Shaping a nanobody against a gamma-glutamylcyclotransferase family protein

The target is a gamma-glutamylcyclotransferase family protein from the cyanobacterial order Synechococcales, and the chain used here may be one domain of it. Its site spans strands, loops and a helical stretch, mixing aromatic and proline surfaces with charged side chains.

Target sequence: MATSFEQIFVYGSLKSGRSAHHLLAGAQRQSDGWLDGVRMGRFEGYPMLWSGDQAIDGEVYRVDPALMAQLDAYEGVPNDYIRLQRQLRDGRQVWVYMHPSAGL

Starting nanobody: QVQLVESGGGLVQAGGSLRLSCAASGSISSINSMGWYRQAPGKQRELVAVITSTGKTGYADSVEGRSTISSDNAKNTVYLQLSSLKPEDTAVYYCNALLVGSENPNEYTSYWGQGTQVTVSS

Structure prediction before any mutation:
Amino acid sequence: MATSFEQIFVYGSLKSGRSAHHLLAGAQRQSDGWLDGVRMGRFEGYPMLWSGDQAIDGEVYRVDPALMAQLDAYEGVPNDYIRLQRQLRDGRQVWVYMHPSAGL
Amino acid sequence: QVQLVESGGGLVQAGGSLRLSCAASGSISSINSMGWYRQAPGKQRELVAVITSTGKTGYADSVEGRSTISSDNAKNTVYLQLSSLKPEDTAVYYCNALLVGSENPNEYTSYWGQGTQVTVSS
Repeated sequence: MATSFEQIFVYGSLKSGRSAHHLLAGAQRQSDGWLDGVRMGRFEGYPMLWSGDQAIDGEVYRVDPALMAQLDAYEGVPNDYIRLQRQLRDGRQVWVYMHPSAGL
Repeated sequence: QVQLVESGGGLVQAGGSLRLSCAASGSISSINSMGWYRQAPGKQRELVAVITSTGKTGYADSVEGRSTISSDNAKNTVYLQLSSLKPEDTAVYYCNALLVGSENPNEYTSYWGQGTQVTVSS
């Protein structure tokens, strides 16, 4: 039985040692990565990325569709965050939770 | 369709304050969030602040602690209060209304105001 996997890049509460990391239990951590073309800000006091001219490091995880749906619900998609496909500095394609304005 | 009318820009001395206003009209019930962007000469346009239809707020780190975004739902108006202004805050400030697609959460539509100039003198 084949399961389709995607990769997500996390930079806030889902990171290891942070408040929501338990949602990634069972997900395989990949090599960390760098995301360019962003800027850090705050949304309700939590880190949130927008478009910009900075770079940020983060963690990458393999997720199946069921976990992706749980993460979308946790991130309040689409009212709070949206999920955008981005290319990391090393060329990997990943999903990133960002504010909808980040796609402008 | 959504129409946005900005006001409140002008010339202010460093350390001063301004309040920008953006009145929305038209199909406003579908707006997910409203916000303010700015663009200084020779720079890319950047987010300043955002407020969602449920009142959640976000700020760029460059203005955190010096700005407050708020809304008056009875007037369909969003305000940006800027304080402790610095010359690097000089820019055209644009109001934005963002609608996120109900069937595709990764799809969105933006409406923009015409912009209002804020100039901070030293």

All structures and binding outcomes here come from prediction rather than experiment. Residues are numbered sequentially along each chain, not by an antibody scheme.

In the starting model, the nanobody's CDR2 loop lies along target Arg42, Phe43 and Glu44. CDR1 reaches target Asn79, CDR3 covers target Pro78, Ile82, Pro100 and Leu104, and the framework also takes part. Each mutant is built on, and compared with, the best design so far, called the working design. All mutations are in the nanobody.

Q: What does p.Lys56Ile do in CDR2?

A: It is predicted to impair binding severely. Lys56 rests against target Phe43 and Glu44 and forms a salt bridge with target Asp80. With isoleucine, the complex cannot be modelled reliably. A plausible reason is that this spot suits a long chain with a positive tip, and isoleucine has neither the reach nor the charge.

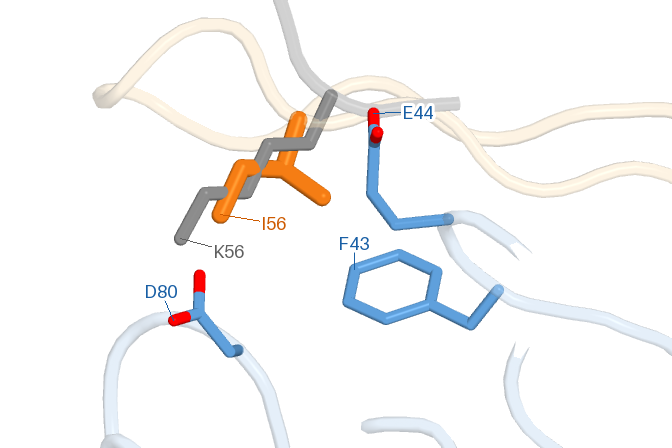
The p.Lys56Ile site, with the old side chain in gray, the new one in orange, and target Phe43, Glu44 and Asp80 in blue. Only one of the repeated predictions is pictured each time, with dashes for its possible hydrogen bonds; some don't hold up in repeat predictions, and the text doesn't count them.

Q: How does p.Val100Arg fare in CDR3?

A: It is computed to be favorable, and this mutant becomes the working design. Valine and arginine both lie against target Pro78, so the contacts do not explain the gain. In the new working design, nanobody Tyr108 hydrogen-bonds to the backbone of target Pro78 and leans on target Pro100.

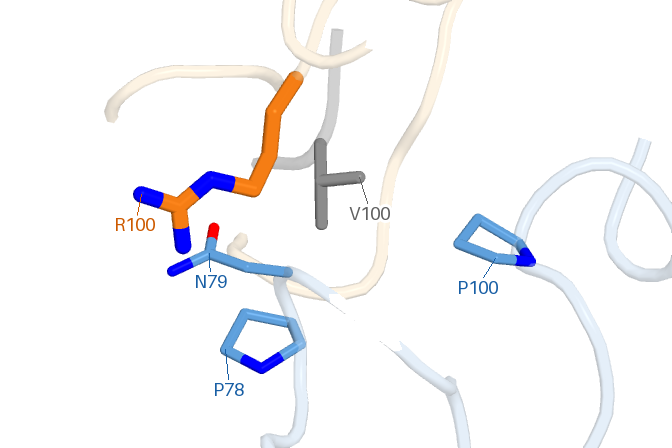
The p.Val100Arg site with target Pro78, Asn79 and Pro100.

Q: What happens with p.Lys56Arg, p.Tyr59Lys and p.Tyr108Met together?

A: This mutant is expected to be a much weaker binder. In CDR2, Arg56 keeps lysine's contacts, and Lys59 keeps a backbone-to-backbone hydrogen bond with target Arg42. In CDR3, Met108 gives up tyrosine's hold on target Pro78 and Pro100 and settles on target Leu104. That loss may matter, but the mutations' effects cannot be separated.

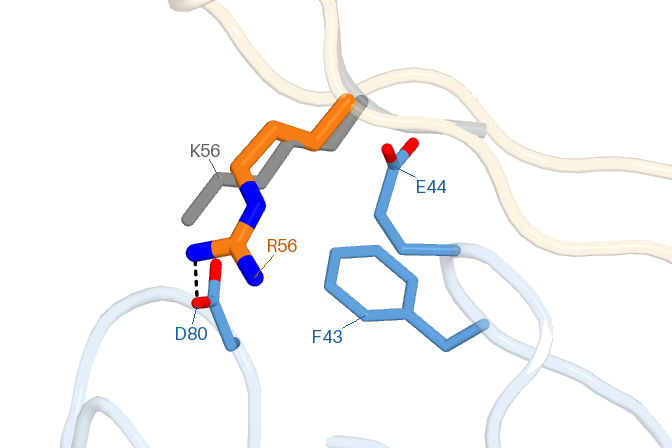
The p.Lys56Arg site with target Phe43, Glu44 and Asp80.

Q: What about p.Tyr59Phe, p.Arg100Gln and p.Tyr108Thr?

A: The combination is computed to be roughly neutral, so the working design stays. Phe59 retains the backbone bond to target Arg42. Thr108 still touches target Pro100 but loses the bond to the target's Pro78 backbone, which Gln100 now supplies. Nanobody Asn106 also picks up target Ile82 and the Arg83 backbone, so CDR3 may be compensating by redistributing its contacts.

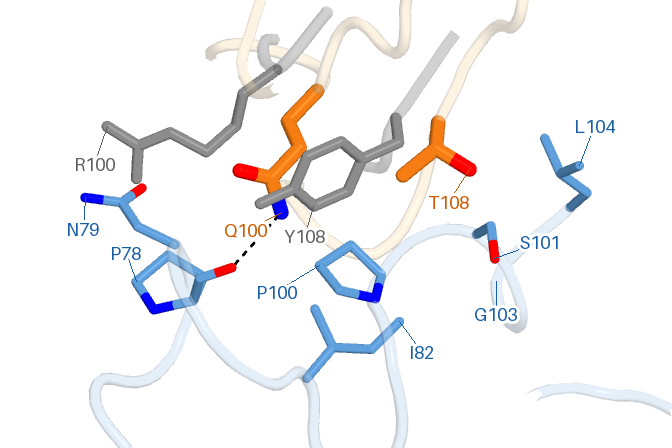
The p.Tyr108Thr and p.Arg100Gln sites with target Pro78, Asn79, Ile82, Pro100 and Leu104.

Q: What comes of p.Asn32Leu in CDR1 with p.Leu98Tyr and p.Pro105Ile in CDR3?

A: They are computed to be strongly unfavorable. Leucine's side chain cannot reproduce Asn32's hydrogen bond to the backbone of target Asn79, and Ile105 loses proline's contact with target Pro78. Tyr98 extends from target Ser101 to Pro100, while nanobody Tyr108 leaves its partners for target Ile82. The new packing apparently does not repay what is lost.

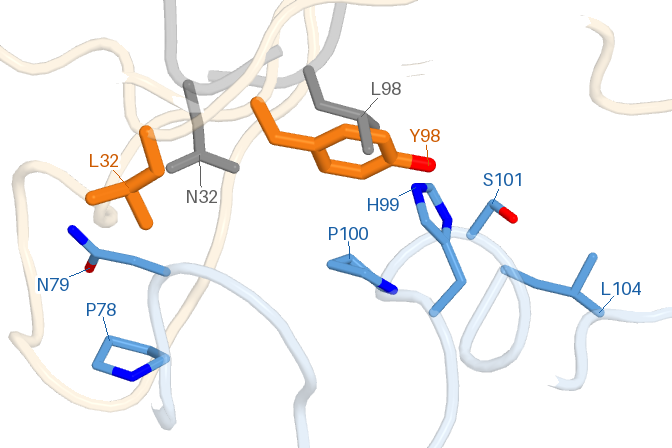
The p.Leu98Tyr and p.Asn32Leu sites with target Pro78, Asn79, His99, Pro100, Ser101 and Leu104.

Q: How do p.Gly58Ala, p.Arg100Lys and p.Ser110Ala play out?

A: They are predicted to leave binding about the same and are not kept. The methyl groups of Ala58 in CDR2 and Ala110 in CDR3 firm up marginal contacts with target Phe43 and Leu104, respectively, though nanobody Thr52 slips off Phe43. Lys100 trades packing against target Pro78 for a hydrogen bond to target Asn79. Gains and losses may cancel.

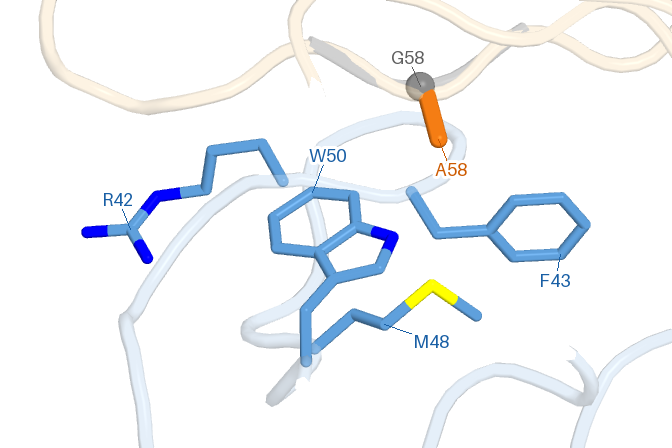
The p.Gly58Ala site with target Arg42, Phe43, Met48 and Trp50.

Q: What if p.Lys56Arg and p.Tyr108Met are joined by p.Ser110Ala?

A: The result is expected to be a weaker binder. Arg56 preserves the salt bridge, and Ala110 meets target Leu104. Met108 stays on target Pro100 but makes no bond to target Pro78, which also loses its contact with nanobody Pro105. A looser grip on that target loop is one possible cause.

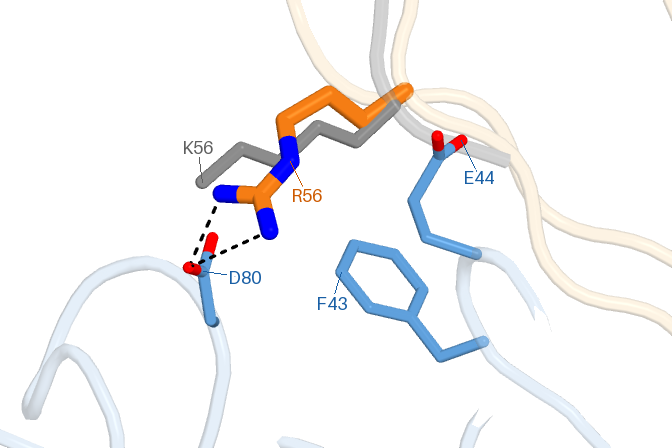
The p.Lys56Arg site in this mutant, with target Phe43, Glu44 and Asp80.

Q: What does p.Arg100Leu do alone?

A: It is predicted to impair binding. Leu100 sits on target Pro100, whereas arginine sits on Pro78. Nanobody Asn32 and Tyr108 lose their bonds to the target backbone, and nanobody Tyr37, Tyr108 and Trp112 gather around target Leu104. The interface seems to slide away from the target's Pro78 loop, exchanging directional hydrogen bonds for nonpolar contact.

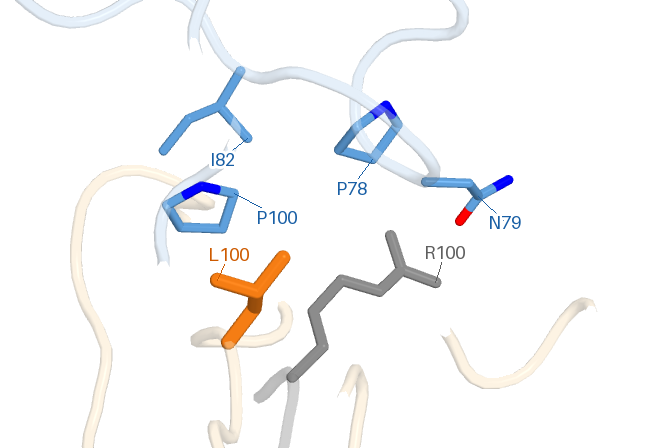
The p.Arg100Leu site with target Pro78, Asn79, Ile82 and Pro100.

Q: How does the mutant with p.Lys56Arg, p.Arg100Val and p.Tyr108Pro compare?

A: It is computed to be unfavorable. Positions 56 and 100 keep their partners, but Pro108, which cannot donate a hydrogen bond, moves from target Pro78 and Pro100 to Gly103 and Leu104. Restoring valine also undoes the earlier predicted gain, so the proline need not be solely responsible.

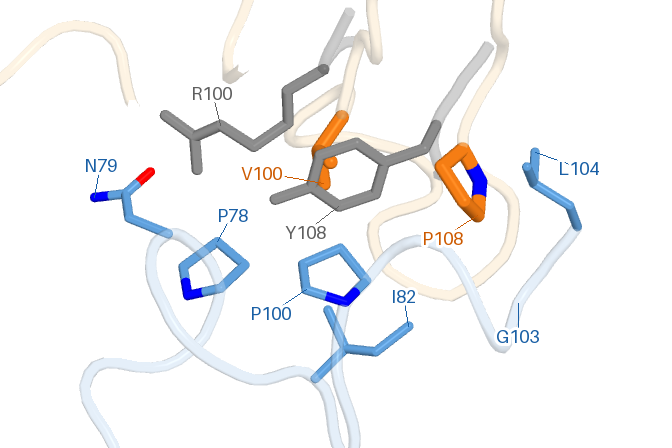
The p.Tyr108Pro and p.Arg100Val sites with target Pro78, Asn79, Ile82, Pro100, Gly103 and Leu104.

Q: What follows from p.Gly58Ser, p.Thr109Ala and p.Ser110Thr?

A: They are predicted to impair binding greatly, and no dependable arrangement of the complex emerges. In the working design, Gly58 only grazes target Arg42 and Phe43. In CDR3, Thr109 has no consistent partner, and Ser110 brushes target Leu104. Lightly contacting positions can evidently matter, though the responsible change is unclear.

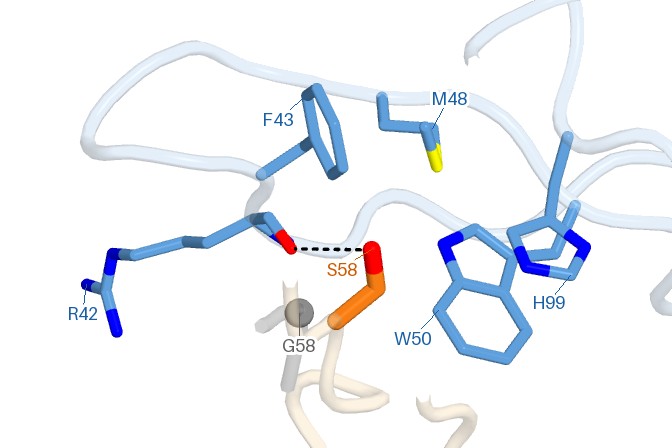
The p.Gly58Ser site with target Arg42, Phe43, Met48, Trp50 and His99.

Q: What does p.Gly58Asn do by itself?

A: This mutant is expected to be a far weaker binder, and its placement on the target is uncertain. Gly58 lies between nanobody Thr57 and Tyr59, whose backbones pair with target Glu44 and Arg42. Asparagine may crowd that close pairing or disfavor a backbone shape that glycine adopts easily.

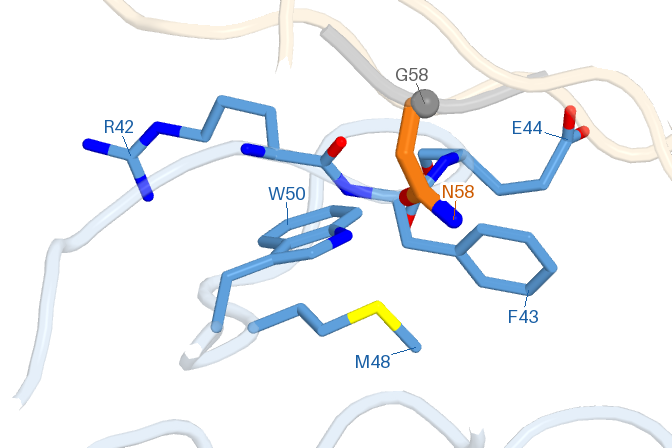
The p.Gly58Asn mutant laid onto the working design's pose, with target Arg42, Phe43, Glu44, Met48 and Trp50.

Q: What does p.Gly58Asp do?

A: It is computed to be highly unfavorable, again without a trustworthy model of the complex. Aspartate might seem a natural partner for nearby target Arg42, but it fares as poorly as uncharged asparagine. That suggests a problem of size or backbone geometry more than charge.

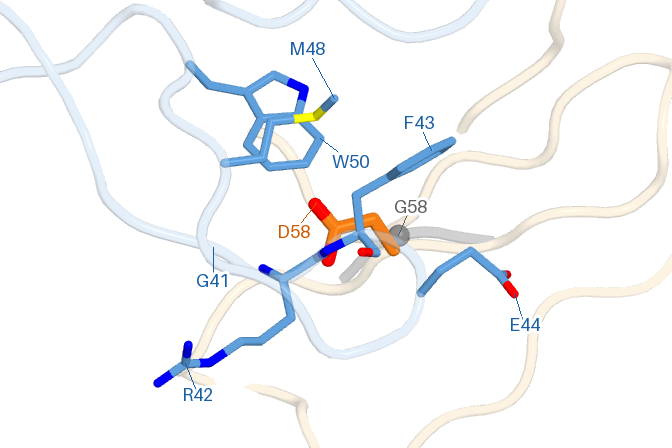
The p.Gly58Asp mutant laid onto the working design's pose, with target Gly41, Arg42, Phe43, Glu44, Met48 and Trp50.

Q: What is the effect of p.Lys56Arg, p.Leu99Asn and p.Tyr108Ala?

A: Together they are predicted to impair binding sharply. Arg56 matches lysine's contacts, and CDR3 position 99 has no lasting target contact before or after. Ala108 is too short to replace tyrosine and merely skims target Leu104. Nanobody Arg100 gains contact with target Pro100, while nanobody Asn32 loses its bond to target Asn79. Removing the aromatic ring may let the loops rearrange.

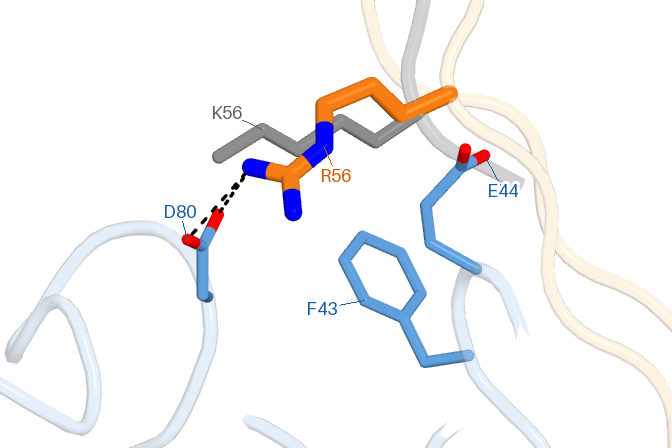
A close view of p.Lys56Arg beside target Phe43, Glu44 and Asp80.

Q: How does CDR3 respond to p.Arg100Ser, p.Ser102Pro and p.Ser110Gly?

A: The mutant is expected to bind about as well, and the working design is unchanged. Ser100 lets go of target Pro78, position 102 still has no regular partner, and Gly110 remains at the edge of target Leu104. Nanobody Asn32 loses its hydrogen bond, but nanobody Leu98 gains target Leu104 and Tyr108 gains target Ile82, perhaps offsetting the losses.

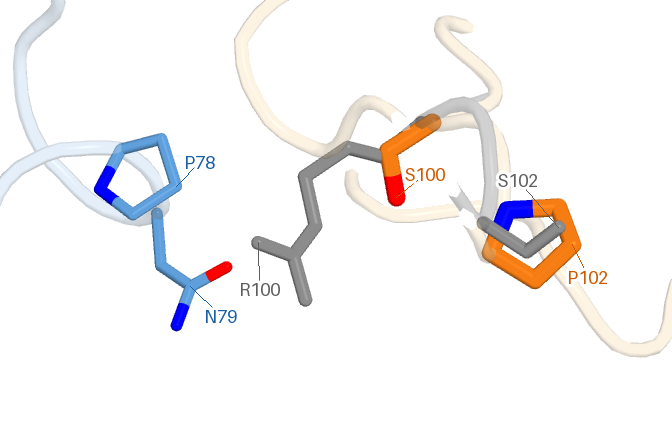
The p.Arg100Ser and p.Ser102Pro sites with target Pro78 and Asn79.

Q: Where do p.Thr52Phe, p.Tyr59Glu and p.Pro105Tyr lead?

A: This set is computed to be very unfavorable. Phe52 in CDR2 spreads beyond target Phe43 to Asp80, His99 and Pro100. Glu59 keeps its backbone bond and Tyr105 stays on target Pro78, but nanobody Asn32 loses its bond to target Asn79. The larger ring might crowd the site, or glutamate might be unwelcome near target Glu44. The contacts do not settle which.

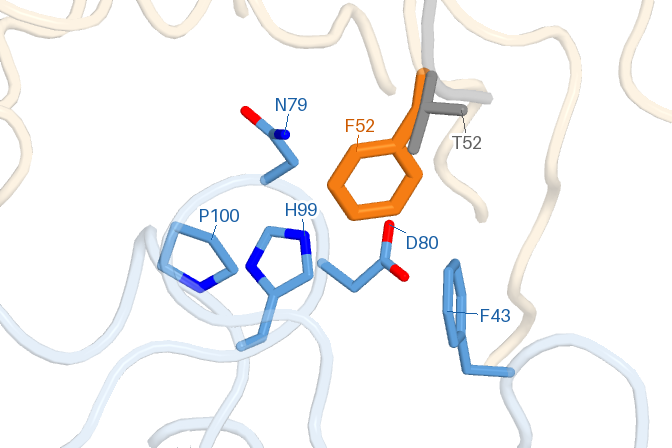
The p.Thr52Phe site with target Phe43, Asn79, Asp80, His99 and Pro100.

Q: What happens when p.Arg100Leu comes with p.Asn106Phe and p.Ser110Gly?

A: The combination is predicted to improve binding and becomes the working design. Where Asn106 in CDR3 makes only glancing contact, Phe106 lies against target Val77 and Pro78, a nonpolar patch suited to its ring. Leu100 stays on target Pro78 this time, nanobody Pro105 leaves it, and Gly110 remains marginal. Nanobody Asn32 adds a hydrogen bond to target Asn79, and framework Leu47 and Ala60 gain target His99 and Trp50, respectively. Since leucine alone is computed to be unfavorable, its companions matter. Phe106 is the likelier contributor, but it is never tested alone.

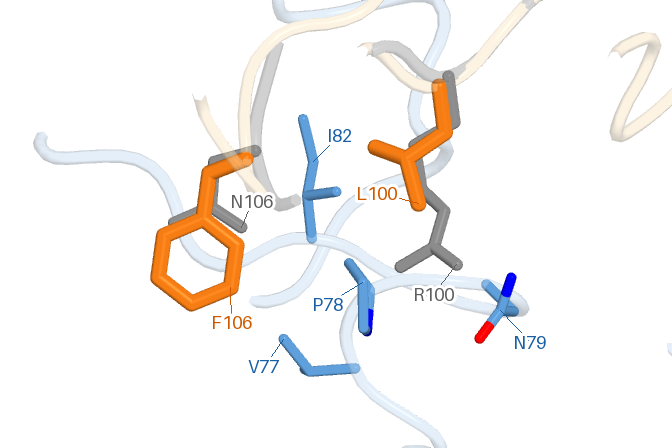
The p.Arg100Leu and p.Asn106Phe sites with target Val77, Pro78, Asn79 and Ile82.

This last mutant is the best design overall. It differs from the start by p.Val100Leu, p.Asn106Phe and p.Ser110Gly, has a confidently modelled interface, and is expected to be a much stronger binder than the starting nanobody.

Final nanobody: QVQLVESGGGLVQAGGSLRLSCAASGSISSINSMGWYRQAPGKQRELVAVITSTGKTGYADSVEGRSTISSDNAKNTVYLQLSSLKPEDTAVYYCNALLLGSENPFEYTGYWGQGTQVTVSS

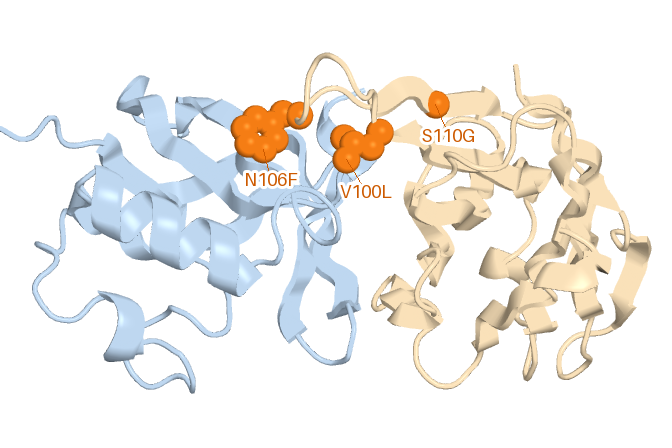
The whole final complex, with the target in pale blue, the nanobody in pale orange, and side chains that differ from the start as orange spheres.

What does this target want from a binder? The predictions favor close backbone pairing of nanobody Thr57 and Tyr59 with target Glu44 and Arg42, with glycine between them, although alanine is tolerated in one combination. They favor lysine at nanobody position 56 to reach target Asp80, and modest side chains, Val50 and Thr52, against target Phe43. The framework contributes too, with Glu46, Leu47 and Tyr37 meeting target Arg39, Trp50 and Ser101, respectively.

Around target Val77, Pro78 and Asn79, the predictions favor nonpolar cover from nanobody Leu100 and Phe106 together, alongside Gly110, with hydrogen bonds from Asn32 and Tyr108. They argue against isoleucine at 56, asparagine or aspartate at 58, and leucine replacing Arg100 on its own. They also counsel caution with Arg56 and with replacing Tyr108, though neither change is tested alone, and with adding nonpolar bulk at the expense of hydrogen bonds to the target's backbone.